The target is a bacterial DUF1659 domain-containing protein.

Target sequence: MALMTQRINSTLKLDFETGVDELGQPVYKTKSFRNVRTEATAEALYAVAEKLESLQQYPLYEVTRDDESSIVHIQD

Starting minibinder: GEAEARLKSIADALAAALAVREYRDENGNLVYQISNDADSPLSELAAALSEQLDRSKVRVERDGNTLTIYFQ

Modelled complex:
Amino acid sequence: MALMTQRINSTLKLDFETGVDELGQPVYKTKSFRNVRTEATAEALYAVAEKLESLQQYPLYEVTRDDESSIVHIQD
Amino acid sequence: GEAEARLKSIADALAAALAVREYRDENGNLVYQISNDADSPLSELAAALSEQLDRSKVRVERDGNTLTIYFQ
């Protein structure tokens, strides 16, 4: 009996800095691609983020991969 | 041109990260079909690309949550 984790869903989150609030704190807008390929590399995901940044005016602040995984039994 | 090369670079990046179908249509045009959720940034991407392209060389279509890019 073997246990392993399997990534079953991935979301790519892009935070763009869109301004500052009345206290001078940065304001972010998050754009999300849900259901991205679970096998996508960090390089592939970051490339998407950079392309989206290039198509609009706000600077990209942060790129996050949010993953959901199952823990499964592997049977012979 | 540069706009078309930029779009190809974007399509390749999307293909590495999203569910993408790549094929040639009946006229030999390279086609990328990219699918994601209805509320994803694909609508925003489609609008931005449509504004920037020479439509005699590249066409972008949206049908629900599918973005189709033709390289003519």

None of these binders has been made or tested, so every structure and binding effect here is a prediction.

Step 1. The binder's L18, in the loop after helix 1, rests against the target's F33 and V36. What happens when L18A shortens it?

Result: Predicted binding is greatly reduced, and the binder can no longer be placed reliably on the target. Alanine is probably too small to cover this hydrophobic patch. The starting design remains the running best, the design from which each step begins.

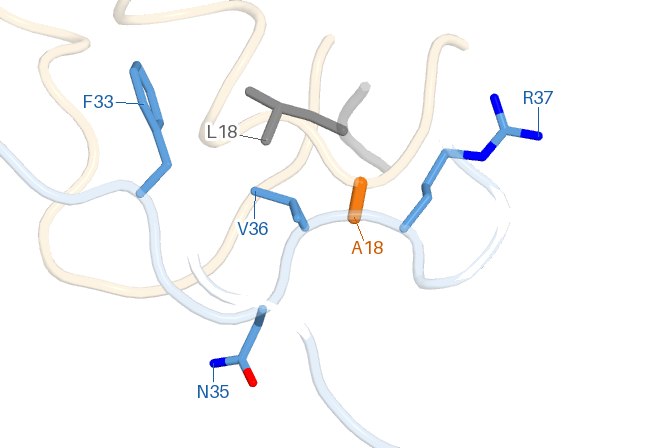
L18A laid onto the earlier pose, with the old side chain gray, the new one orange, and target F33, N35, V36 and R37 blue. Each close-up shows one of several predicted models, with close polar atoms joined by dashes; the text counts only contacts that most of the models share.

Step 2. In binder helix 1, the backbone of A16 hydrogen-bonds to target R37. How does A16D/L18G fare, putting a charge there while removing the leucine that meets target F33 and V36?

Result: There is a large reduction in predicted binding, with no dependable model of the complex. Given step 1, losing the leucine could be explanation enough, so the aspartate's effect is unknown.

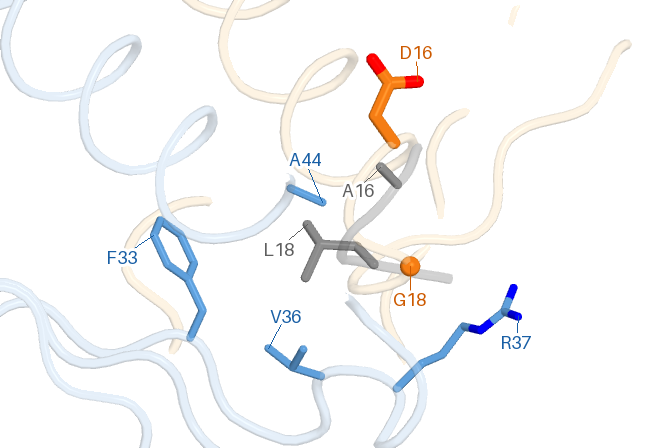
A16D/L18G with target F33, V36, R37 and A44.

Step 3. Binder D39, in the loop before helix 2, forms a salt bridge with target R34. What does reversing its charge with D39R do?

Result: Predicted binding is reduced, and the binder's position becomes uncertain. The likely reason is that an attraction between opposite charges gives way to repulsion between arginines.

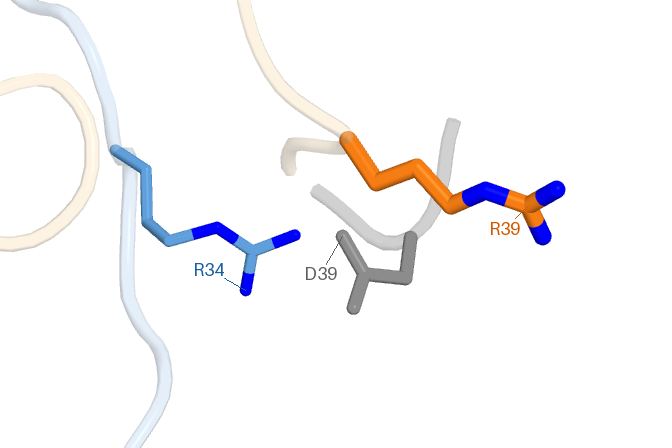
D39R laid onto the earlier pose beside target R34.

Step 4. R6 in binder helix 1 hydrogen-bonds to the side chain and backbone of target S54. P41 in binder helix 2 lies against the target strand at K31, S32 and F33. What comes of R6K/P41L?

Result: The pair sharply reduces predicted binding and leaves no clear bound arrangement. Lysine may not reproduce arginine's hydrogen bonds, or leucine may fit the strand poorly, but the effects cannot be separated.

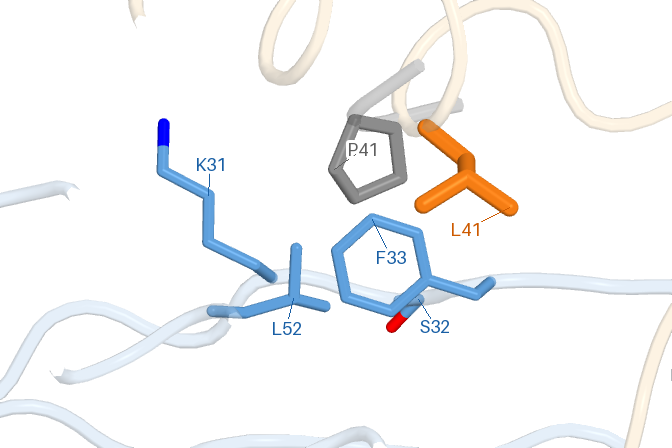
P41L with target K31, S32, F33 and L52.

Step 5. Further along binder helix 2, A48 touches target L55. How does the design respond to A48P?

Result: Predicted binding is greatly improved, and A48P joins the running best. P48 still touches target L55, while binder Q52 now leans on that leucine and hydrogen-bonds to its backbone. The backbone of binder L18 gains a hydrogen bond to target R37, although binder D37 stops resting against target R34. Proline tends to bend or break a helix, and here a bend may bring Q52 within reach of the target.

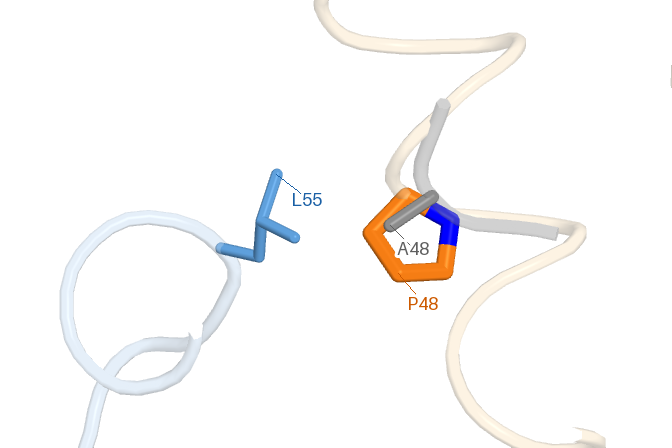
A48P beside target L55.

Step 6. Binder L18 now combines its contact with target F33 and V36 with a backbone hydrogen bond to target R37. What if L18E makes it acidic?

Result: Predicted binding is much reduced, and no trustworthy complex emerges. Glutamate has the length that alanine lacks, but burying its charge against a hydrophobic patch is probably costly.

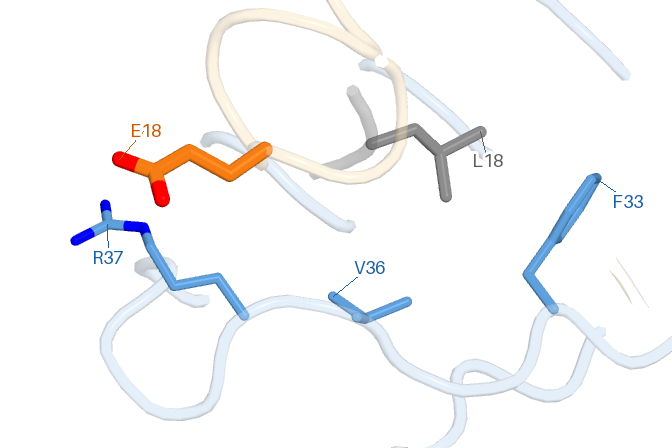
L18E with target F33, V36 and R37.

Step 7. In the running best, binder A16 only grazes target R37, A40 and A44, while binder P41 sits on target K31, S32 and F33. Where does A16G/P41M lead?

Result: The edits reduce predicted binding. G16 grazes the same residues, but M41 keeps only target F33. Binder S40 and E44 also meet F33, and S40 hydrogen-bonds to the backbone of target S32. Meanwhile binder L18 leaves F33, and binder N36 and D37 lose their hydrogen bonds to target R34 and N35. Those losses may outweigh the gains, and glycine may also loosen helix 1.

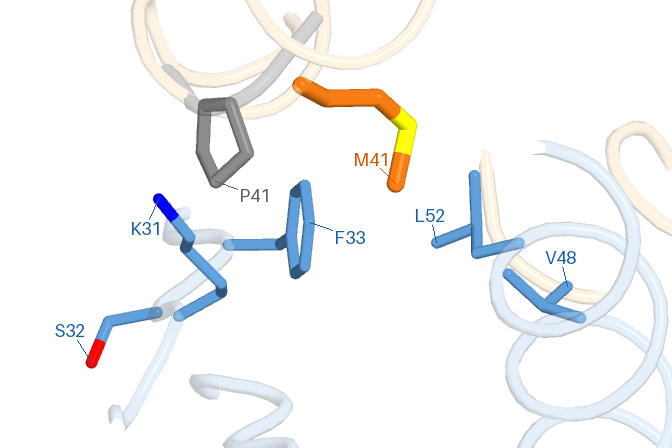
P41M with target K31, S32, F33, V48 and L52.

Step 8. Binder L18 covers target F33 and V36, and Q52 in binder helix 2 touches and hydrogen-bonds to target L55. What is the effect of L18E/Q52H?

Result: Predicted binding is heavily reduced, with the binder's placement in doubt. L18E does this alone, so all that can be said of the histidine is that it brings no rescue.

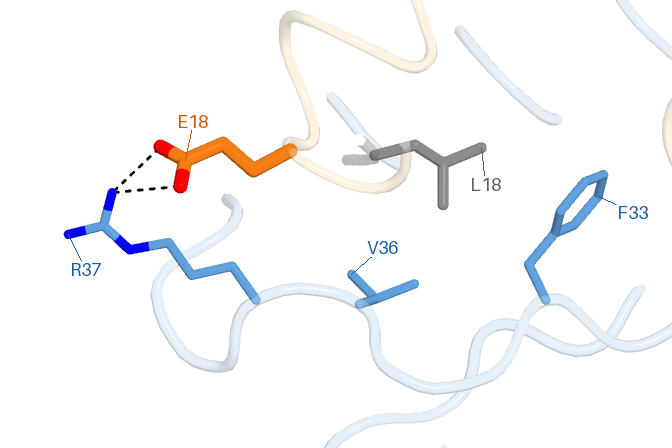
L18E beside target F33, V36 and R37.

Step 9. Binder R6 reaches from helix 1 to hydrogen-bond with target S54. What does R6T do on its own?

Result: It greatly reduces predicted binding, and the complex cannot be modelled with confidence. Threonine can form hydrogen bonds, but it is probably too short to make these ones, and it is less at home in a helix.

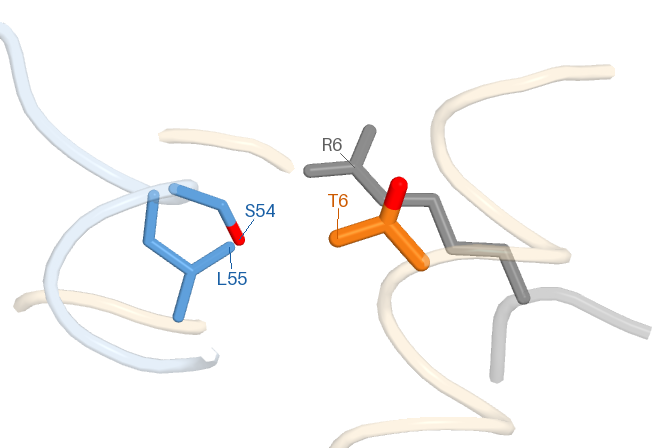
R6T with target S54 and L55.

Step 10. I10 in binder helix 1 nestles against K51 and L55 of the target helix. How does an aromatic ring fare there, with I10F?

Result: Predicted binding is reduced. F10 keeps target K51 but loses L55. Binder R6 also gives up a hydrogen bond to target S54, and binder A13 and E44 lose their close packing with target V48 and K51, respectively. The spread of these losses suggests that the larger ring nudges the surfaces apart.

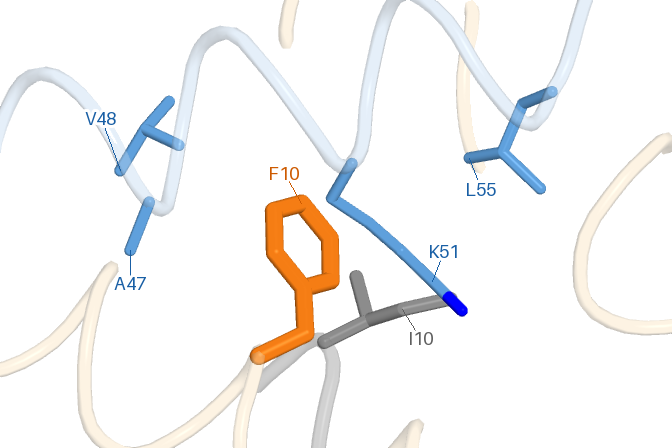
I10F with target A47, V48, K51 and L55.

Step 11. Binder Q52 lies against target L55 and hydrogen-bonds to its backbone. What follows when Q52V makes it small and nonpolar?

Result: A large reduction in predicted binding follows, without a reliable bound structure. Valine's side chain cannot make the hydrogen bond, which supports the idea that Q52 supplies some of the benefit of A48P.

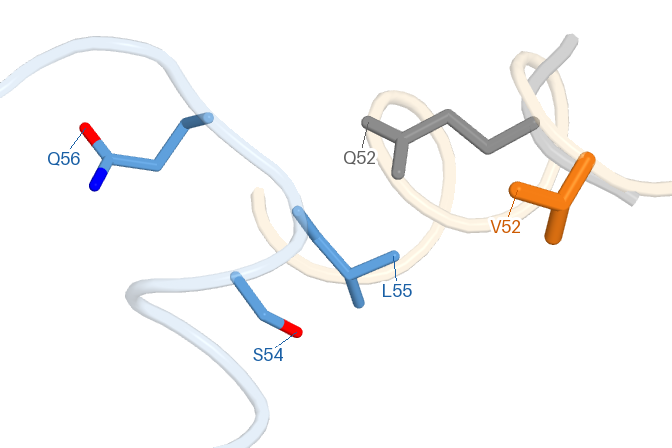
Q52V laid onto the earlier pose with target S54, L55 and Q56.

Step 12. Binder A19 and A38 both sit in loops, the first just brushing target R37 and the second making no lasting contact. What does A19Y/A38P bring?

Result: Predicted binding is improved, and both edits join A48P in the running best. Y19 spreads over target N35, V36 and R37 and hydrogen-bonds to the backbone of target T38, while binder P38 still has no settled partner. Binder A17 gains contact with target A44 and L45, and binder D37 settles back against target R34. In exchange, binder I10 and A13 part from target L55 and V48, and the backbone of binder A15 loses its hydrogen bond to target R37. The tyrosine is the more visible explanation, but the proline could help by stiffening its loop, and neither is tried alone.

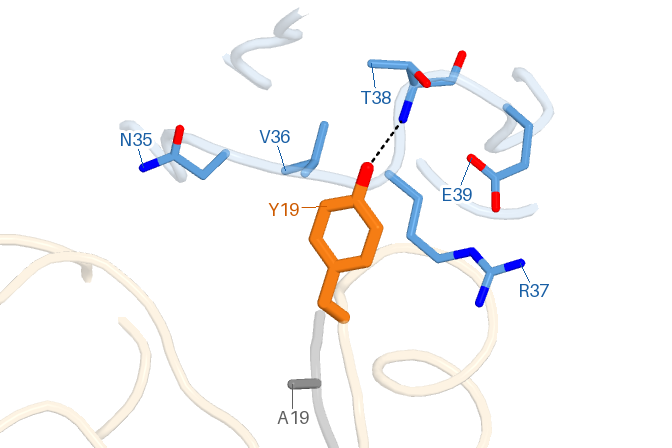
A19Y with target N35, V36, R37, T38 and E39.

Step 13. In binder helix 2, P41 now touches target K31, S32, F33 and L52, and P48 touches target L55. What happens when P41L/P48W replaces both prolines?

Result: Predicted binding is strongly reduced, and no convincing placement is found. Tryptophan may crowd the interface or undo the helix shape set by P48. P41L also appears in step 4, however, so either edit could be responsible.

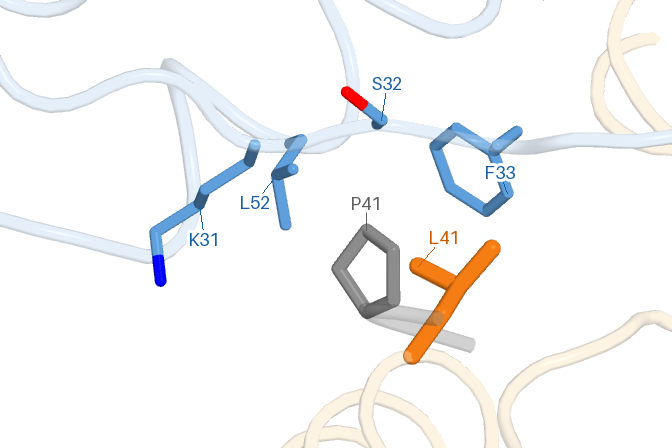
P41L laid onto the earlier pose with target K31, S32, F33 and L52.

Step 14. On binder helix 1, S9 hydrogen-bonds to target K51 and L14 meets target V48. How does S9Y/L14M turn out?

Result: The reduction in predicted binding is large, and the binding mode is unresolved. Tyrosine carries its hydroxyl much farther out than serine and may miss the lysine, while flexible methionine may fit less snugly than leucine.

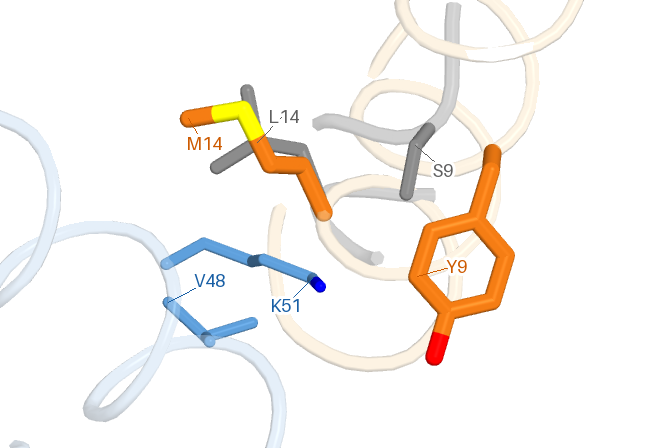
S9Y/L14M with target V48 and K51.

Step 15. L45 in binder helix 2 sits among target F33, K51 and L52. What does a positive charge do there, through L45K?

Result: It reduces predicted binding severely, leaving no dependable picture of the complex. Lysine would face hydrophobic side chains and another positive charge, both likely to be unfavorable.

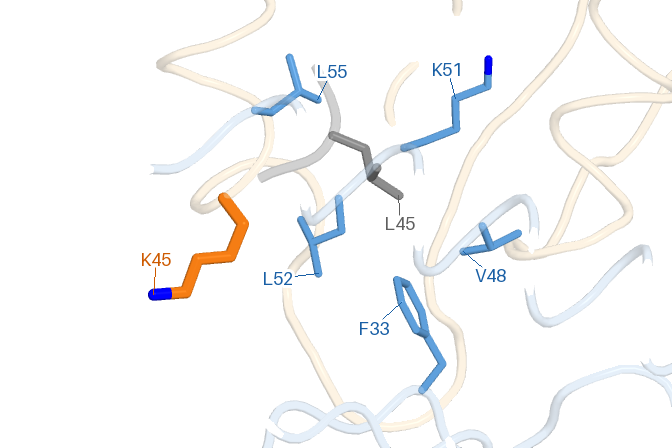
L45K laid onto the earlier pose with target F33, V48, K51, L52 and L55.

Step 16. Binder L14 presses against target V48. What if L14T puts a shorter, polar side chain in its place?

Result: Predicted binding is greatly reduced. T14 hardly reaches V48, and binder A13, L18 and P41 lose contact with target K51, F33 and L52, respectively. The leucine appears to help seat its neighbors as well as making its own contact.

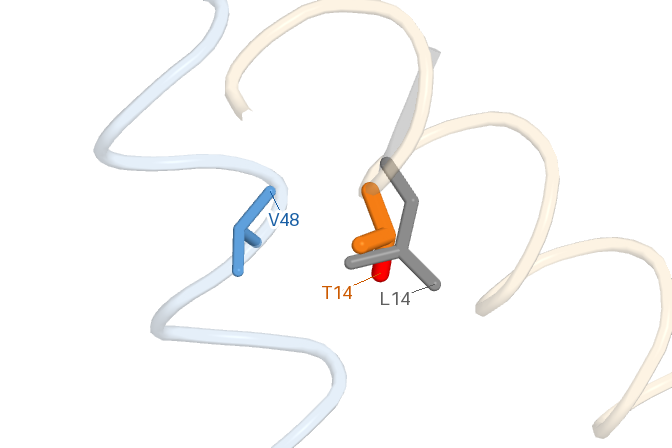
L14T beside target V48.

Step 17. Binder S9 hydrogen-bonds to target K51, while A15, also in helix 1, now only skims target R37. What is the outcome of S9I/A15M?

Result: Predicted binding is sharply reduced, and the binder has no well-defined position. Isoleucine cannot replace serine's hydrogen bond, a possible link to step 14, though a second edit clouds both comparisons.

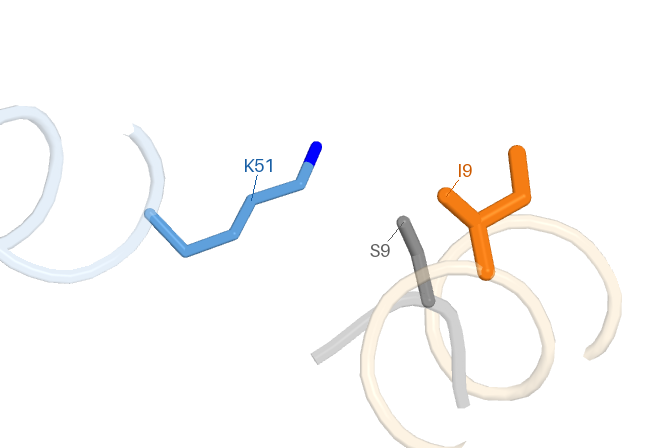
S9I beside target K51.

Step 18. Binder P41 rests on target K31, S32, F33 and L52. How does a much larger ring fare, with P41Y?

Result: Predicted binding is essentially unchanged, so the running best keeps its proline. Y41 touches target L14, F16, K31, F33 and L52 and forms a backbone-to-backbone hydrogen bond with target S32. Binder I10, A13 and N36 gain contact with target L55, V48 and F33, respectively, but A13 loses target K51, and binder A17 loses target A44 and L45. The gains and losses seem to cancel, so a broader footprint at one position need not mean a better design.

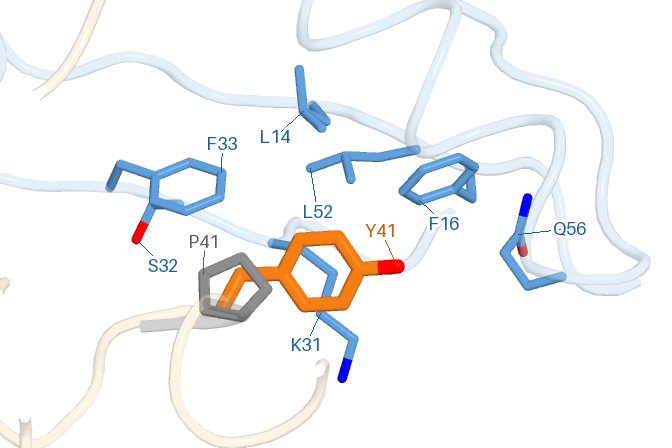
P41Y with target L14, F16, K31, S32, F33, L52 and Q56.

The best design overall carries A19Y/A38P/A48P. Its predicted binding is greatly improved over the start, and its interface is modelled with confidence.

Final sequence: GEAEARLKSIADALAAALYVREYRDENGNLVYQISNDPDSPLSELAAPLSEQLDRSKVRVERDGNTLTIYFQ

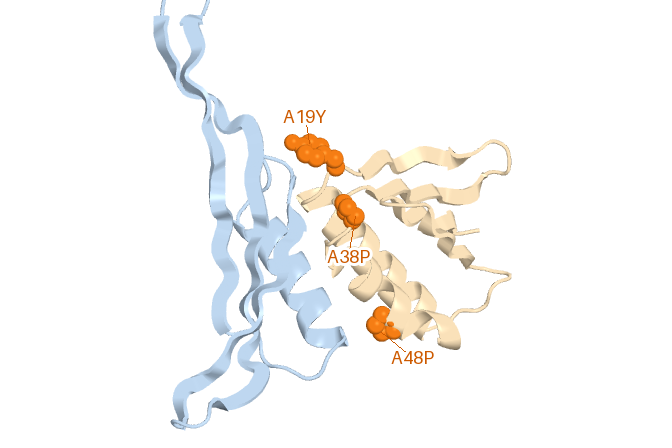
The whole final complex, with the target pale blue, the binder pale orange, and the side chains of A19Y/A38P/A48P as orange spheres.

What does this target want from a binder? The predictions favor well-fitted hydrophobic side chains over the target's F33, V36, V48, L52 and L55. Leucines at binder positions 14, 18 and 45 have the clearest support, and isoleucine is preferred to phenylalanine at 10. Proline at 48, against target L55, gives the largest predicted gain. Position 41 accepts proline or tyrosine about equally, whereas leucine and methionine appear there only in paired edits that fare worse.

Around that core, the predictions favor polar groups with suitable reach and charge: binder R6 for target S54, and binder D39 for target R34. Binder S9 is probably worth keeping for target K51, though it is never edited alone. Glutamine is strongly preferred to valine at binder position 52 after A48P, although it is not among the final model's contacts. Binder Y19, lying along the target loop from N35 to T38, is favored together with binder P38.

The predictions argue against putting charge at binder positions 18 or 45, shrinking the side chains at 6, 14 or 18, and facing target R34 with another arginine.